Q: The target is a DUF5615 domain-containing protein.

Target sequence: MAQYLADENVFTDTVRLMRNLGLNVKRVQELSLTGAKDPEIFHKAQELSAVLVTNDQDFGDIRAYPPSSHQGVVVLKMDPNPKKVEAVHQVLRELLKKEHQFERCLFIVDTHKYRKRTKP

Starting binder: QLLYTPEQIQEARRLRRLFRQNRRYFRLFRRLKRSLPPPPGFETGPVNGADDEDEEDLDEDDLEDDMDDFMDYVDYYA

Modelled complex:
């Protein structure tokens, strides 16, 4: 059973989008982890065997969070501008439709396309 | 076994510095990037759902991020 852990900075509309697709999404604030630091959030995602979904680009640093070491990370390059939010959400829908394996993968979602990073 | 020659690495780093000074150099960096062996695990093209790899569709902040990601991979395998 695939799980997703949405970081505190992920928009409610993003979580709603994913849940409407039938995905099992938990939020950091729902796990009493409000205010947790990045390493703690990352460790929790691994404990849950969950894909971490976040707006924080720091989780896309392959030196700090090597793709080979985690259960999956999806970084959303989000901007509060509604047009950009809609564009990122459209790309996220494409990613969730096309990709079936998130383990050991980093995905970076922009307004125009997503990128897949595996290894090191 | 080296994936990149020292000259390839030096040229990539040089073009990244030029791009950071003036974004019009992105096209030169992109041309070099396309001429290099792709680093293992750095996927481009249709895998991400895009029809075309033309990076002219990216906004300027996205271009810099893509360049930095590519260089992180190159540096790992250097």

A: All structures and binding effects here are computed predictions, not measurements.

Q: Could D57N cost the binder some of its grip on the target?

A: No, the predicted grip stays about as before. Position 57 is in the binder's third helix, but neither version can be placed reliably on the target, so there are no contacts to compare. The starting design remains the running best.

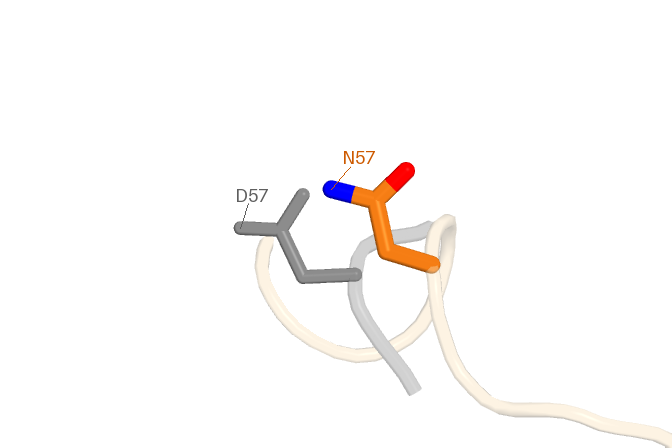
D57N has no target residue near enough to draw; close-ups show the old side chain in gray, the new in orange and target residues in blue. Only one of the repeated predictions is pictured each time, with dashes for its possible hydrogen bonds; some don't hold up in repeat predictions, and the text doesn't count them.

Q: Is binding lost with D72Q?

A: No, predicted binding improves greatly, and this becomes the running best. The binder now has a defined placement, with Q72 in its fourth helix resting against target I62 and hydrogen bonding to the backbone of target G60 and I62. Glutamine reaches farther than aspartate and can donate hydrogen bonds, which probably suits this loop's exposed backbone.

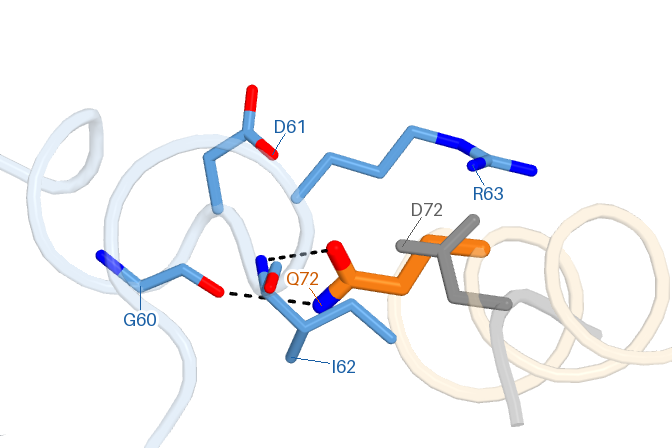
D72Q is shown with target G60, D61, I62 and R63.

Q: Could D65E/Y76L weaken the interaction with the target?

A: Yes, it is expected to weaken it severely, so both changes are dropped. In the binder's fourth helix, D65 forms a salt bridge with target K77, and Y76 lies against target I62, R63 and P120. With the changes, the binder no longer settles into a reliable position. The longer acid, the missing ring or both could be responsible.

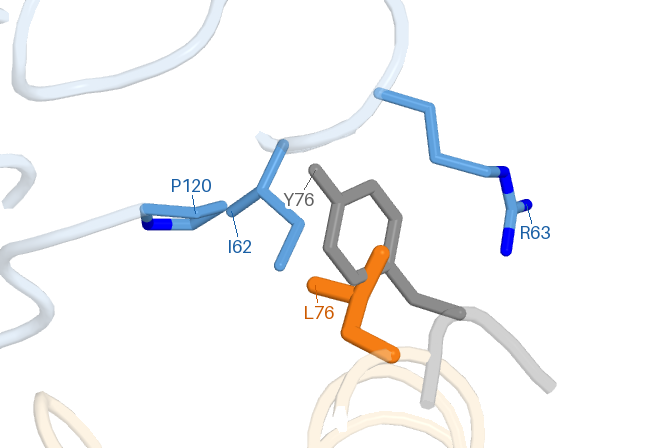
Y76L is shown with target I62, R63 and P120.

Q: Could V47Q loosen the binder's grip?

A: No, the modelled grip is much the same, and valine stays. This binder loop residue only grazes target E94 and Y114, while glutamine finds no lasting contact, so there seems to be little to lose in this design.

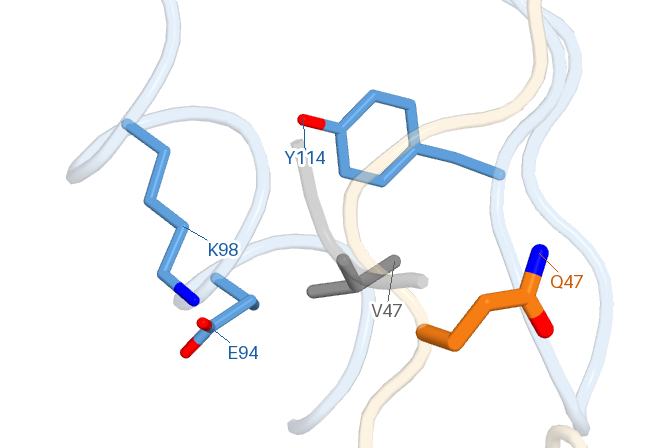
V47Q is shown with target E94, K98 and Y114.

Q: Is binding lost with A50F?

A: No, a gain is predicted, and F50 joins the running best. Alanine in this binder loop has no regular partner, whereas phenylalanine leans on target H112 and K113. The ring plausibly spans a gap that a methyl group cannot, meeting the histidine and the hydrocarbon part of the lysine.

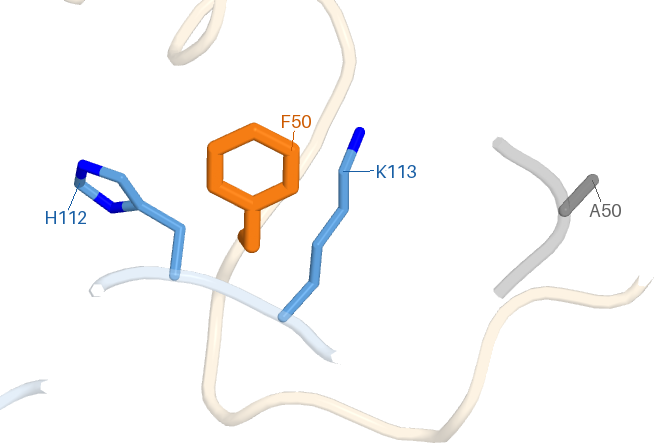
A50F is shown with target H112 and K113, the old binder laid onto the new pose.

Q: Could Y73F weaken the interaction?

A: Yes, the predicted weakening is large, so tyrosine stays. Y73, in the binder's fourth helix, sits against target I62 and R117 and hydrogen bonds to the backbone of target K119. Phenylalanine keeps the packing but loses that bond. The two differ only by a hydroxyl, which suggests that this group is an important anchor.

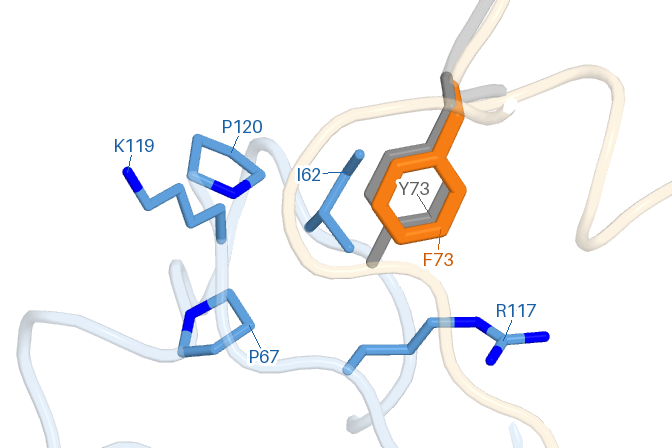
Y73F is shown with target I62, P67, R117, K119 and P120.

Q: Could V47N cost the binder some grip?

A: Yes, the computed grip loosens, and the change is set aside. In the current running best, binder V47 touches target K113, while asparagine holds no contact. Glutamine also loses contact here without a penalty, but in a design lacking F50. Valine may matter more now, though the contacts don't settle it.

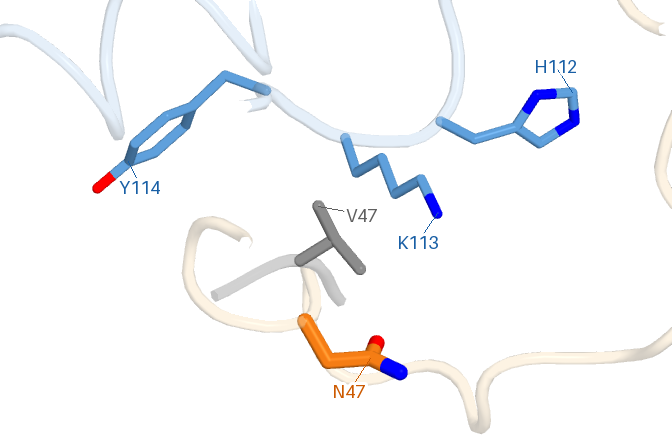
V47N is shown with target H112, K113 and Y114.

Q: Does binding decline with F42Y?

A: No, it is predicted to improve, and Y42 is carried forward. In the binder's strand, phenylalanine already lies against target R117. Tyrosine preserves that contact and adds a hydrogen bond to the same arginine, so its hydroxyl is the likely source of the gain.

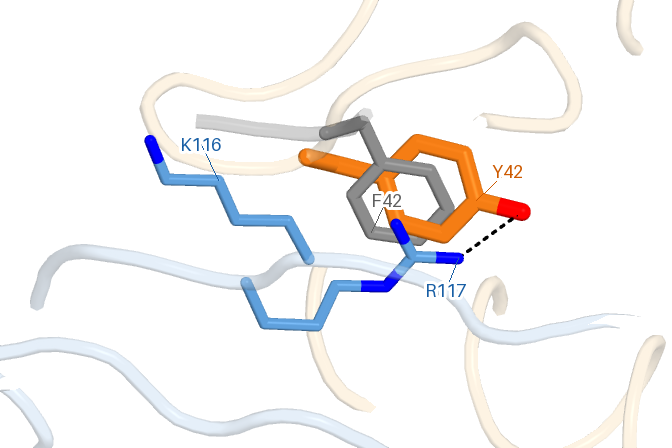
F42Y is shown with target K116 and R117.

Q: Could F50N/Y73W weaken the interaction?

A: Yes, the modelled interaction is far weaker, and neither change is kept. Binder N50 gives up the packing against target H112 and K113. Binder W73 still covers target I62, R117 and P120 and also touches K119, but lacks tyrosine's hydrogen bonds to the backbone of target T118 and K119. Either loss could matter, and new contacts elsewhere, including a salt bridge from binder D59 to target K84, apparently don't compensate.

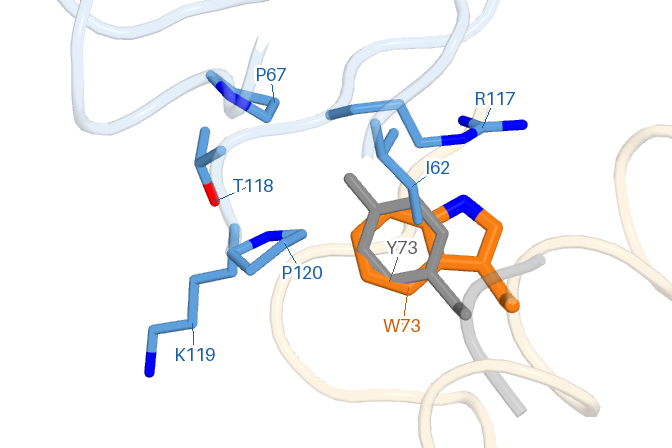
Y73W is shown with target I62, P67, R117, T118, K119 and P120.

Q: Could G45Y/P46Y cost the binder some of its hold?

A: No, the predicted hold tightens, and both changes enter the running best. The original strand residues only brush target R115. Now binder Y45 rests on target Y114 and K116 and forms a backbone hydrogen bond with Y114, while binder Y46 meets target H112 and K113. Binder E43 also pairs its backbone with target K116, although some contacts go, including the hydrogen bond from binder Y42 to target R117. Better strand pairing and broader aromatic packing may explain the gain, but neither change can be credited alone.

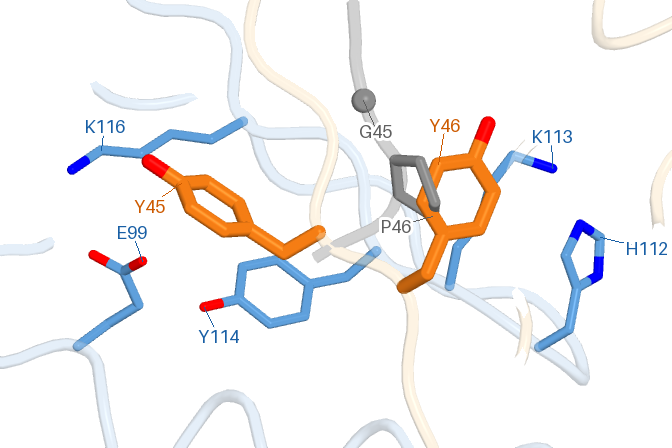
G45Y/P46Y is shown with target E99, H112, K113, Y114 and K116, the old binder laid onto the new pose.

Q: Is binding lost with I9V/E53D?

A: No, predicted binding is roughly preserved, and the running best stands. These positions, in the binder's first and third helices, have no consistent contact with the target before or after. Some contacts shift elsewhere, such as a lost salt bridge between binder D66 and target R115, with little apparent effect.

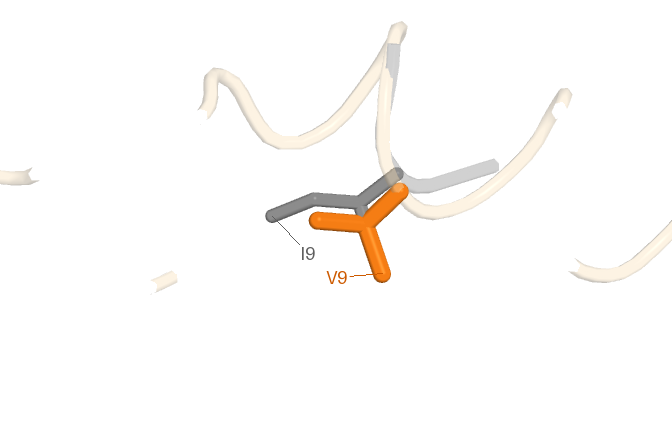
I9V is shown with no target residue close enough to draw.

Q: Could E55K weaken the interaction?

A: Yes, a sharp weakening is predicted, so glutamate stays. E55, in the binder's third helix, only skims target H112 and K113, and lysine keeps no contact. Binder L58 also leaves target H112, and binder D65 loses its salt bridge to target R115. This target face is rich in lysine and arginine, so reversing a nearby negative charge may turn attraction into repulsion.

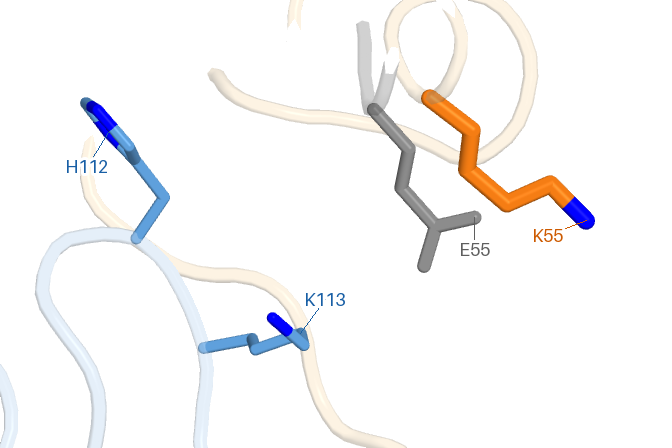
E55K is shown with target H112 and K113.

Q: Could Y25A loosen the grip?

A: No, the computed grip is about the same, and the change isn't adopted. Neither residue at this site in the binder's second helix engages the target steadily, which probably explains why removing a whole ring matters so little.

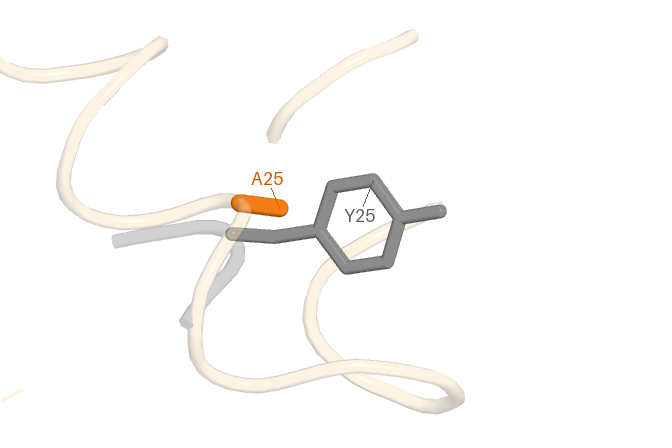
Y25A is shown with no target residue in drawing range.

Q: Is any binding lost with T5S?

A: No, it is expected to stay similar, and the running best is unchanged. Threonine in this binder loop makes no sustained contact with the target, and neither does serine.

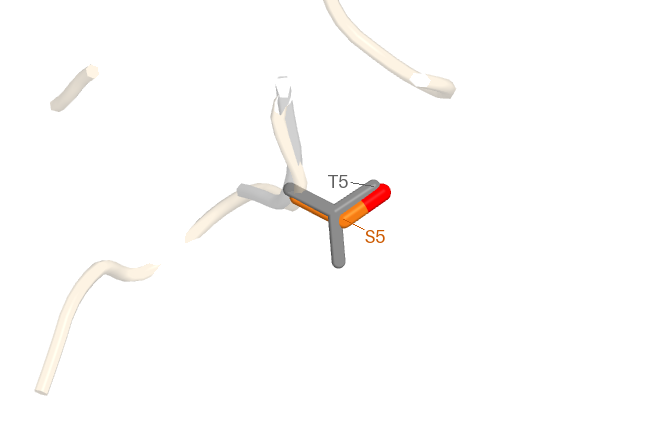
T5S is shown with no target residue near enough to include.

Q: Could Y73M weaken the interaction?

A: Yes, it is predicted to weaken it greatly, so Y73 remains. Methionine touches target R115, giving up tyrosine's packing against target I62 and R117 and its hydrogen bond to the K119 backbone. Binder G41 also loses its backbone pairing with target T118. Phenylalanine, tryptophan and methionine all lack the hydroxyl, which fits the idea that this site needs tyrosine's precisely placed hydrogen bond.

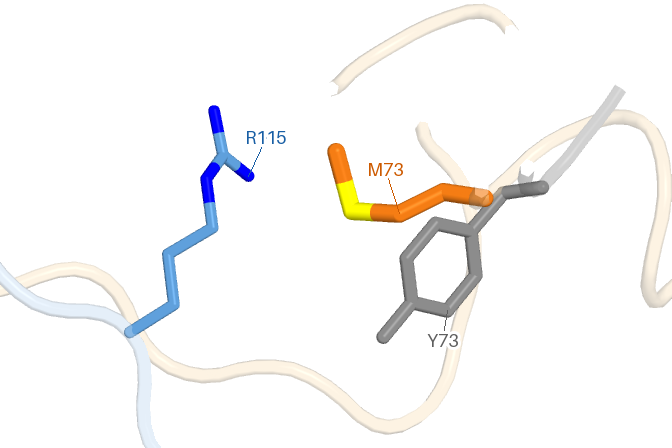
Y73M is shown with target R115, the old binder laid onto the new pose.

Q: Could N48L/Q72L cost the binder some grip?

A: Yes, the modelled grip loosens a great deal, and both changes are discarded. Binder loop residue N48 only grazes target Q90, and leucine there has no stable partner. Binder L72 scarcely reaches target G60, and its side chain cannot make glutamine's hydrogen bonds to the backbone of target G60 and I62. That loss looks the likelier cause, but this step doesn't separate the two.

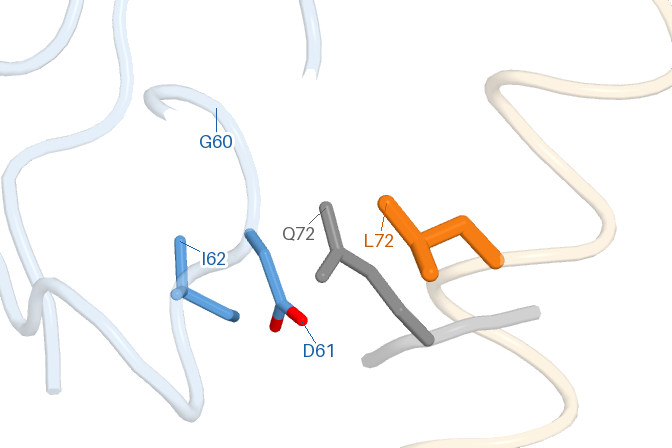
Q72L is shown with target G60, D61 and I62.

Q: Which design comes out best overall?

A: The one carrying F42Y/G45Y/P46Y/A50F/D72Q. It is predicted to bind far better than the start, with a confidently modelled interface.

Its sequence: QLLYTPEQIQEARRLRRLFRQNRRYFRLFRRLKRSLPPPPGYETYYVNGFDDEDEEDLDEDDLEDDMDDFMQYVDYYA

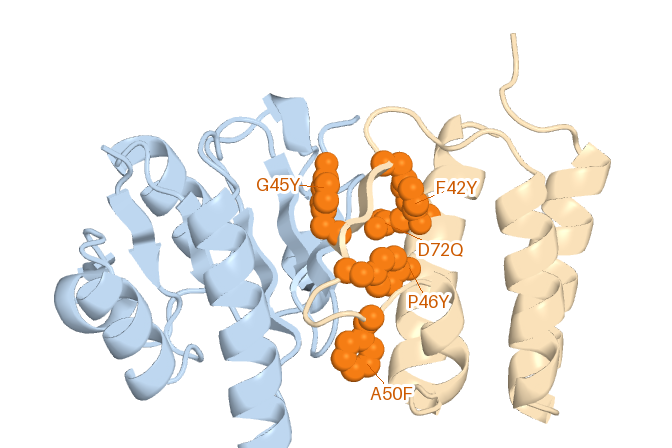
The whole final complex shows the target in pale blue and the binder in pale orange, with side chains that differ from the start as orange spheres.

Q: What does this target want from a binder?

A: The predictions favor a helix that combines packing with hydrogen bonds to the target's backbone. That means glutamine at binder position 72 for target G60 and I62, and tyrosine at 73 for target K119, with binder Y76 resting nearby on target I62, R63 and P120.

They also favor a binder strand and flanking loops that pair backbones with the target from H112 to T118. Tyrosines at binder positions 42, 45 and 46 and phenylalanine at 50 cover that stretch, while binder V47 meets target V91 and E94. Acidic side chains complement the target's positive charge, with binder D59, D65, D66 and D69 forming salt bridges among target K77, K84, K113, R115 and R117.

The predictions argue against replacing binder Y73, or putting lysine at 55 or asparagine at 47. Leucine at 72 or 76 and asparagine at 50 are also suspect, though each appears only alongside another change. The changes at binder positions 5, 9, 25 and 53 make little predicted difference.